Reading a helical binder one replacement at a time: a bacterial HTH iclR-type domain

The target is an HTH iclR-type domain-containing protein from Bacteria, and the binder is a minibinder of 86 residues.

Target sequence: MDSKNKIKDNENFSSGFYDWAIFLINFYQRINKRLGLDFESFLILQVVVSYNVYLMNKNKKLSLESLSFEFEKSSNAEFLNNSKLTVTSISSSLNIPRETVKRKVLFLQNKNYLTINPDKTIQISKNYTNIFPSFASGTTLDLARLLQRWDKKNIITKFLNLEI

Starting binder sequence: MTIRELAEAFLDELEAAFEENGLDISLMDSDNPSDEDFVKAFEIFSEALVKFFSEHLADIEDPEDYLMEFFDIFFELYRERVRERR

Here is the predicted structure of the unmutated complex.
């Protein structure tokens, strides 16, 4: 059987983009509604979260290399691994102007999501650890729904077979 | 701007983004794209969508219903534009 013809008969590839768009917008909306953040502030927060996860896993010899590939290509993930987390390092990692990062880090501290230490390094506050599970569960459910819709449309196999 | 005008503006911006990458917007409706084209189509779409949402749609009060209508219109316009190229 020609797999190309079978894909064409059962495939609705453009509507797979529709499902993806809904997932992305729901994710952005969840950030705004559940965290009270714009996306730039969220990205800054997530850099700090990722750094804290890295530090926690470093002493347990857990590997992040399989997941860090995209960070190395799109951000200076190696820089984050080897340096103290500051306004300047976040600015470089996200390609967001330093003054913008500074304002948003202060905003995040005022929301009690981040703490700025006396030495100017930045870390996750305990308040965020209380909020994260609810935020994460909503995102996980949306991801499950996206994957189910893509599977029904026969798109999921293409993703699973991508040569990374 | 009306929701249809916004959807057409997004389609125009998306098509320009595909062309800037040497690709045709019909790639999103391809039956069997190469792995490289498949990944690139999702990259281009996602980048354009995030930018457009930030610029035009971030202030919408009831976004779920609005966005469903927006994308229904967008994909109607998309299919028309792809048909016109055949």
């Amino acid at each position: 059987m020609d797999s190309k013809n079978k894909i064409k008969d059962n495939e609705n590839f453009s509507s797979g983009f529709y499902d993806w768009a809904i997932f992305l917008i729901n994710f952005y909306q969840r950030i705004n509604k559940r965290l009270g953040l714009d996306f730039e502030s969220f990205l800054i927060l997530q850099v700090v979260v990722s750094y804290n996860v890295y530090l926690m896993n470093k002493n347990k010899k857990l590997s992040l290399e399989s997941l860090s590939f995209e960070f190395e290509k799109s951000s200076n993930a190696e820089f984050l691994n080897n340096s103290k987390l500051t306004v300047t390092s976040i600015s470089s990692s996200l390609n967001i102007p330093r003054e913008t990062v500074k304002r948003k880090v202060l905003f995040l501290q005022n929301k009690n999501y981040l703490t700025i230490n006396p030495d100017k390094t930045i870390q996750i506050s305990k308040n965020y650890t209380n909020i994260f599970p609810s935020f994460a569960s909503g995102t996980t459910l949306d991801l499950a729904r996206l994957l189910q819709r893509w599977d029904k449309k026969n798109i999921i196999t293409k993703f699973l077979n991508l040569e990374i | 701007m009306t929701i249809r005008e916004l959807a057409e503006a997004f389609l125009d911006e998306l098509e320009a983004a595909f062309e800037e990458n040497g690709l045709d917007i019909s790639l999103m409706d391809s039956d069997n794209p190469s792995d490289e084209d498949f990944v690139k189509a999702f990259e281009i779409f996602s980048e354009a969508l995030v930018k457009f949402f930030s610029e035009h749609l971030a202030d919408i009060e009831d976004p779920e219903d609005y966005l469903m209508e927006f994308f229904d219109i967008f994909f109607e316009l998309y299919r028309e534009r792809v048909r016109e190229r055949r």

Every structure and every binding effect described here was computed, not measured; the effects are plausible, but they remain predictions.

The first mutant carried F53M, a replacement near the end of the binder's long third helix. F53 lay against the target's I25 and Y28, offering a flat aromatic ring to a mostly apolar patch. Predicted change in binding: none. The working design therefore stayed as it was. M53 touched the same two target residues. Nearby, the binder's V50 lost its contact with the target's Y28, while the binder's F71 picked up one with I25. Methionine is also large and apolar, which probably explains why it could stand in for phenylalanine here.

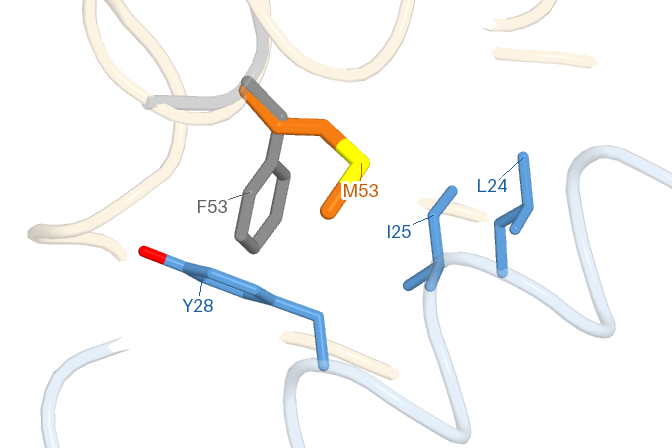
Close-up of F53M on the binder, with the old side chain in gray, the new one in orange and the target's L24, I25 and Y28 in blue. Dashes in these pictures mark polar contacts in a single prediction; the text counts only contacts that most of the models share.

The next mutant tested D29S, in the binder's second helix. D29 made a hydrogen bond to the target's S14, a small polar residue. The D29S mutant was predicted to bind the target about as well as the working design, which was kept. S29 lost that hydrogen bond and was left with only slight contact with the target's N10, F13 and S14. Meanwhile the binder's D31, two residues along, formed a salt bridge with the target's K6. That new pairing of opposite charges may have made up for the lost hydrogen bond, though the mutant does not separate the two effects.

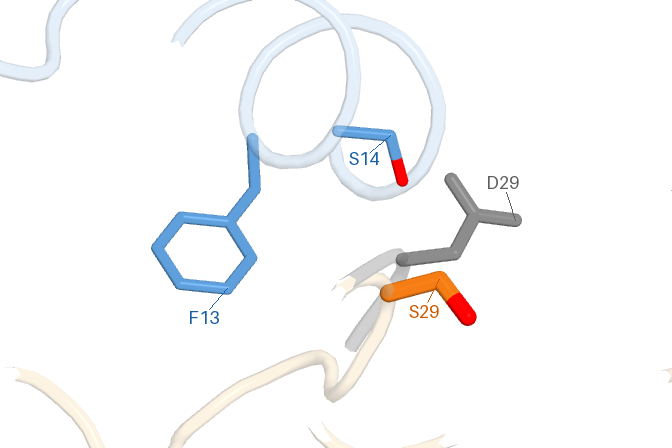
Close-up of D29S on the binder, with the target's F13 and S14 drawn.

L27I came next, also in the binder's second helix. L27 sat at the margin of the interface, with no more than a slight contact with the target's F13. On predicted binding, L27I against the working design was a tie, and L27 was retained. I27 had the same faint contact with F13. Leucine and isoleucine are equally greasy and equal in size, differing only in where they branch, so a swap at a spot with so little contact probably had little to change.

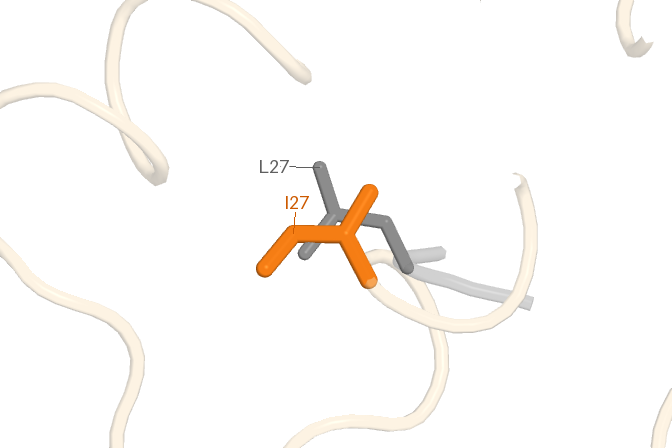
Close-up of L27I on the binder, where no target residue is close enough to be drawn.

The following mutant combined two replacements in the binder's third helix, F38L and L49V. F38 rested against the target's F13, K158, F159 and L162, while L49, farther along the helix, filled a space beside A21, L24 and I25. F38L with L49V, the predicted call: no difference. Neither replacement was carried forward. L38 still reached all four of its target residues, but V49 kept only A21 and I25 and lost L24. The binder's V39 also lost L162 and its F42 lost F13, while F71 gained I25. Both new side chains are apolar, like the old ones, which may be why the pair was tolerated. Because the two were tried together, their separate effects could have been small or could have cancelled.

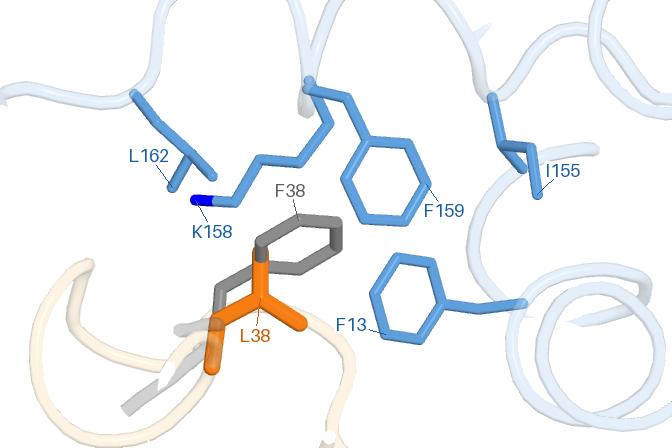
Close-up of F38L on the binder, with the target's F13, I155, K158, F159 and L162 drawn.

D31S changed a residue in the loop after the binder's second helix. In the working design D31 had no lasting contact with the target, even though it carried a negative charge close to a target segment that includes lysines. Predicted change in binding: none. D31 stayed in place. S31 made no lasting contact either. Removing a charge that was not engaged with anything on the target would be expected to matter little, and that fits the result.

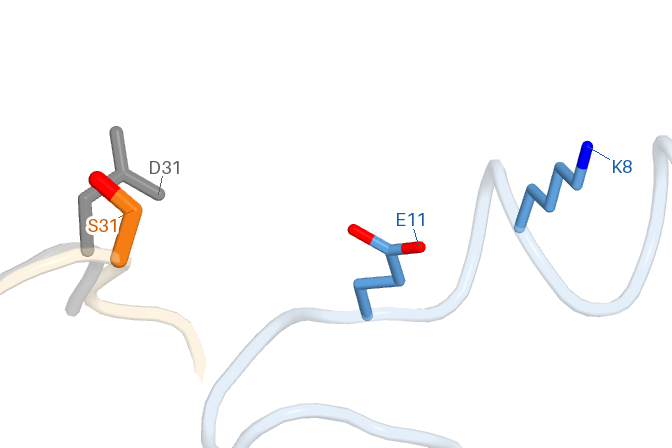
Close-up of D31S on the binder, with the target's K8 and E11 drawn.

The next mutant returned to position 53 with F53Y. The working design still had F53 against the target's I25 and Y28. Tyrosine keeps the aromatic ring and adds a hydroxyl group. The F53Y mutant was predicted to bind the target better, and it became the new working design. Y53 kept I25 and Y28 and added a contact with the target's Q29, while the binder's F75 lost one with S14. A likely reason is that this spot is only partly greasy: the ring suits I25 and Y28, and the added polar group is at ease beside Q29.

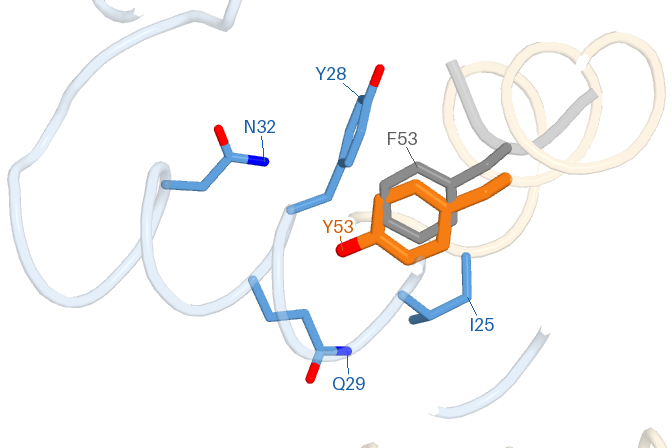
Close-up of F53Y on the binder, with the target's I25, Y28, Q29 and N32 drawn.

With Y53 in place, a double mutant paired D31S with L67A. D31 now had a slight contact with the target's N10. L67, in the binder's fourth helix, rested against the target's I25. On predicted binding, the advantage went to the D31S and L67A mutant over the working design, and both replacements were carried forward. S31 had no lasting contact with the target. A67 still met I25 despite its much smaller side chain. Elsewhere the binder's L49 gained L24 and F75 regained S14, while F71 lost I22. D31S had made no predicted difference by itself in the starting design, which leans toward L67A as the source of the gain, but L67A was never tried alone and the background had changed. Less bulk beside I25 may have let the neighboring side chains settle better; the contacts alone do not prove it.

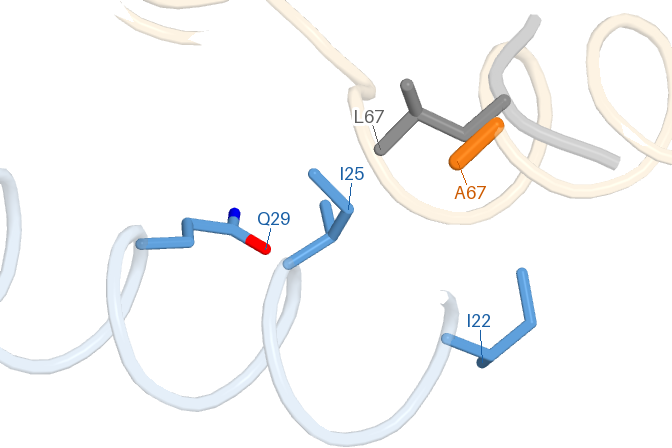
Close-up of L67A on the binder, with the target's I22, I25 and Q29 drawn.

M28A was tested next, in the binder's second helix. M28 laid its long, flexible side chain against the target's F17, and its backbone shared a hydrogen bond with the backbone of S14. The predicted call for M28A: far worse. The working design kept M28. A28 still touched F17, but the backbone hydrogen bond with S14 was gone. Gains elsewhere, with the binder's Y53 reaching F39 and its L57 reaching I25, did not rescue the mutant. Alanine offers much less apolar surface than methionine, so the likeliest reading is that F17 was left poorly covered, with the lost hydrogen bond perhaps adding to the damage.

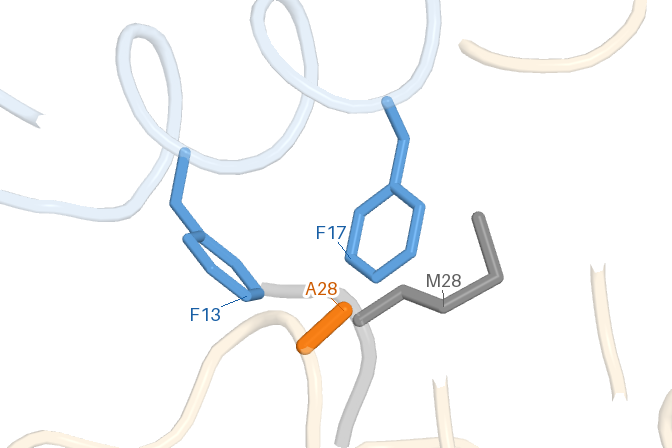
Close-up of M28A on the binder, with the target's F13 and F17 drawn.

L49V then came back, this time without F38L. L49 in the binder's third helix was lying against the target's A21, L24 and I25, three apolar residues along one target helix. Predicted change in binding: an increase. V49 joined the working design. The slightly smaller valine held on to all three target residues. Around it, the binder's Y53 gained N32, L57 gained I25, and the backbone of I60 formed a hydrogen bond to K33. The shorter side chain may fit this apolar pocket a little more easily, letting nearby residues come into reach. When L49V was paired with F38L in the starting design no gain was predicted, so its benefit may depend on the residues around it.

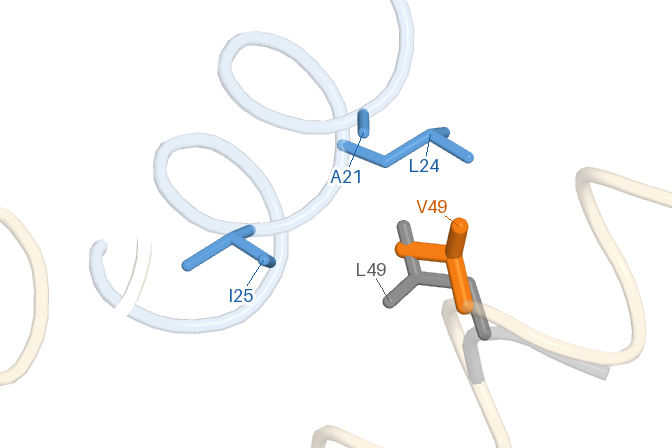
Close-up of L49V on the binder, with the target's A21, L24 and I25 drawn.

M28L revisited the position beside F17. M28 still covered that target ring and still shared the backbone hydrogen bond with S14. The M28L mutant was predicted to bind the target about as well as the working design, so M28 remained. L28 kept both the contact with F17 and the hydrogen bond with S14, and the backbone of the binder's M68 gained a hydrogen bond to Y18. Leucine, like methionine, is a sizable apolar side chain. Set beside the alanine mutant, this suggests that F17 needs apolar bulk over it more than it needs methionine in particular.

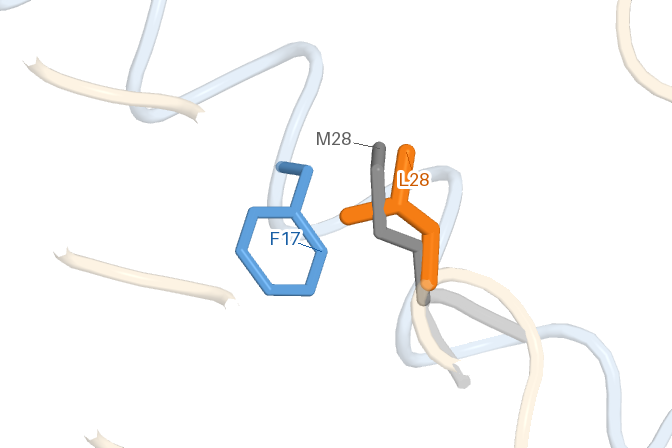
Close-up of M28L on the binder, with the target's F17 drawn.

M68R put a positive charge into the binder's fourth helix. M68 rested against the target's I22, an apolar contact. On predicted binding, M68R against the working design was a tie, and M68 was kept. R68 also touched I22, but its charge came close to the target's R149, which is positive as well. Arginine's long carbon chain can cover an apolar residue, which may have balanced any cost of setting two like charges near each other.

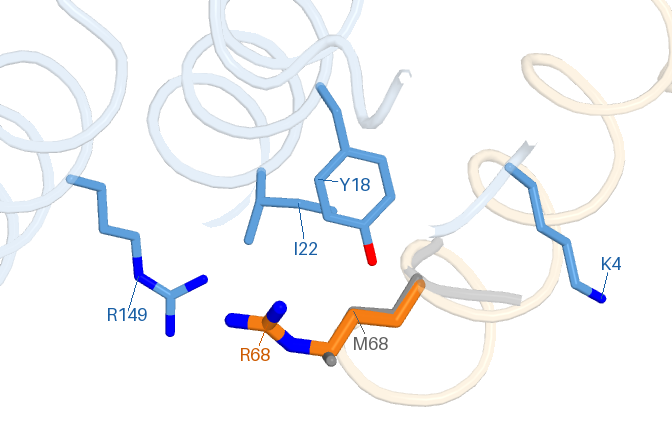
Close-up of M68R on the binder, with the target's K4, Y18, I22 and R149 drawn.

Y53Q took the aromatic ring away from position 53 but left a polar side chain. In the working design, Y53 met the target's I25, Y28, Q29 and N32 and made a hydrogen bond to N32. The predicted call for Y53Q: no difference. Y53 stayed. Q53 kept only I25 and Y28, and the backbone hydrogen bond from the binder's I60 to K33 disappeared, while F52 gained I25. So several contacts were lost with no predicted penalty. Glutamine is polar and long enough to keep touching the apolar pair, which may be sufficient here; the contact list on its own would have suggested a loss.

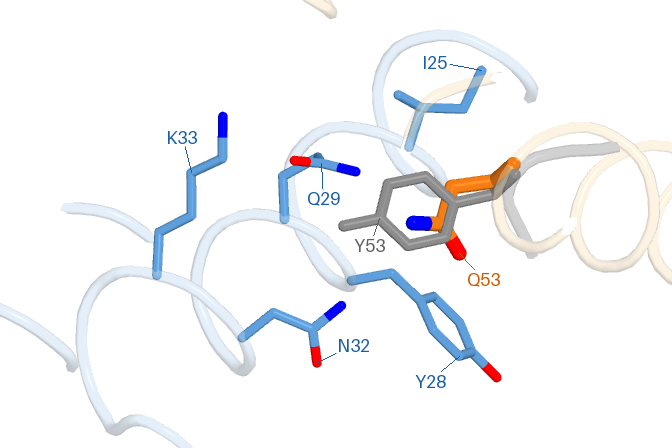
Close-up of Y53Q on the binder, with the target's I25, Y28, Q29, N32 and K33 drawn.

D29Y exchanged a small acid for a large aromatic residue in the binder's second helix. D29 was making its hydrogen bond to the target's S14 and sitting against it. Predicted change in binding: none. The working design kept D29. Y29 left S14 and moved to N10 and E11, with its backbone making a hydrogen bond to N10. The binder's S31 gained contact with D9 and hydrogen bonds to N10, and F75 lost S14. One set of polar contacts seems to have been traded for another. Like the serine mutant before it, this one suggests that the bond from D29 to S14 is replaceable.

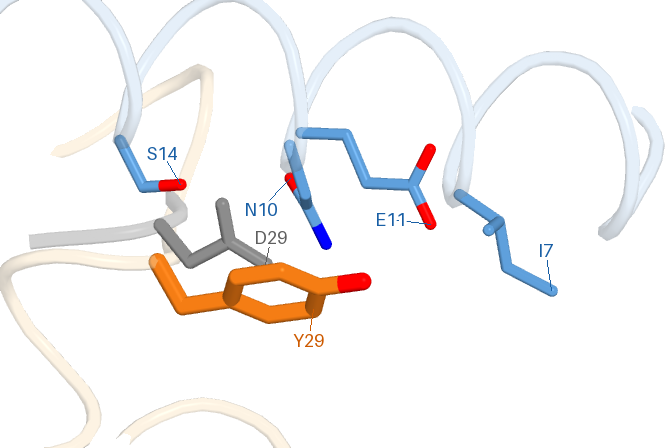
Close-up of D29Y on the binder, with the target's I7, N10, E11 and S14 drawn.

D72Q removed a negative charge from the binder's fourth helix. D72 lay against the target's Y18 and made a hydrogen bond to it. The D72Q mutant was predicted to bind the target about as well, and D72 was retained. Q72 still touched Y18 but no longer made the hydrogen bond. The longer, neutral side chain kept the contact, which may be most of what this position contributes.

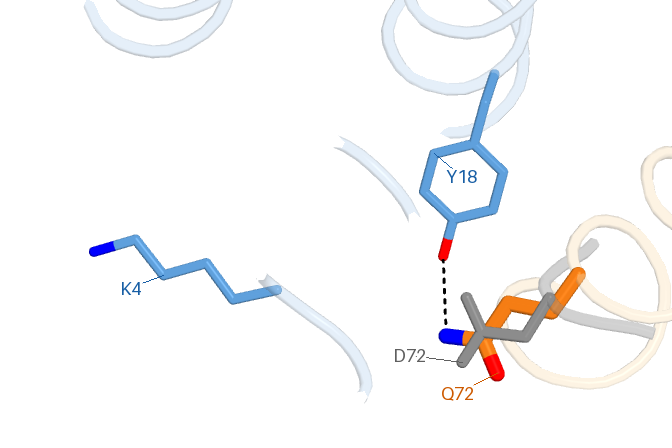
Close-up of D72Q on the binder, with the target's K4 and Y18 drawn.

V39M enlarged an apolar residue in the binder's third helix. V39 rested against the target's L162, near the end of the target chain. On predicted binding, V39M and the working design tied, so V39 stayed. M39 also met L162, while the binder's P33 lost F13 and Y53 lost N32. Both side chains are apolar and suit a leucine, and the extra length brought no new contact.

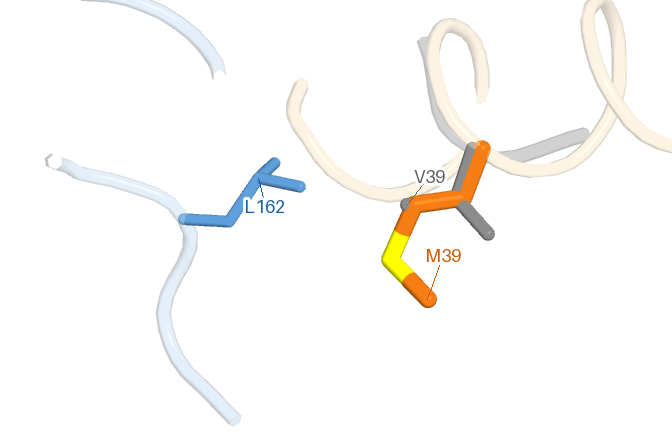
Close-up of V39M on the binder, with the target's L162 drawn.

That was the last mutant. The best design overall was the one reached with L49V, which carries D31S, L49V, F53Y and L67A together. It was predicted to bind far better than the starting design.

Final binder sequence: MTIRELAEAFLDELEAAFEENGLDISLMDSSNPSDEDFVKAFEIFSEAVVKFYSEHLADIEDPEDYAMEFFDIFFELYRERVRERR

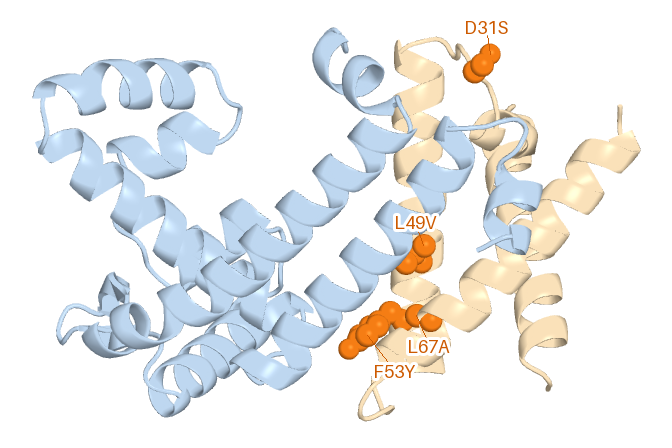
The whole final complex, with the target in pale blue, the binder in pale orange and the side chains that differ from the start shown as orange spheres.

What the predictions favor for this target is a binder with a broad apolar face and polar groups placed around its edge. The clearest lesson comes from position 28, over the target's F17: methionine and leucine served equally well, alanine was far worse, so a sizable apolar side chain belongs there and trimming it should be avoided. At position 49, beside A21, L24 and I25, the predictions favor valine over leucine in the later background, though not when it was paired with F38L at the start. At position 53, tyrosine improved on phenylalanine, yet glutamine later matched tyrosine. A side chain that touches I25 and Y28 while tolerating polar neighbors seems to be enough, and the ring is not clearly essential.

Position 67, against I25, may favor a small residue such as alanine, but that gain came together with D31S and cannot be assigned to it with certainty. Positions 38 and 39 accepted other apolar side chains near F159 and L162, with the caution that F38L was tried only in a pair. The polar positions 29 and 72 were forgiving, since losing their hydrogen bonds to S14 and Y18 carried no predicted cost. Position 68 accepted even arginine, though its nearness to R149 gives no reason to prefer a positive charge.

Other contacts in the final model were never tested by replacement: the binder's F42 and F45 around F17 and W20, D35 in a salt bridge with K158, and S46 in a hydrogen bond to W20. They look sensible to keep, with apolar rings facing the target's aromatic residues and an acid facing its lysine, but their importance is inferred from the model alone.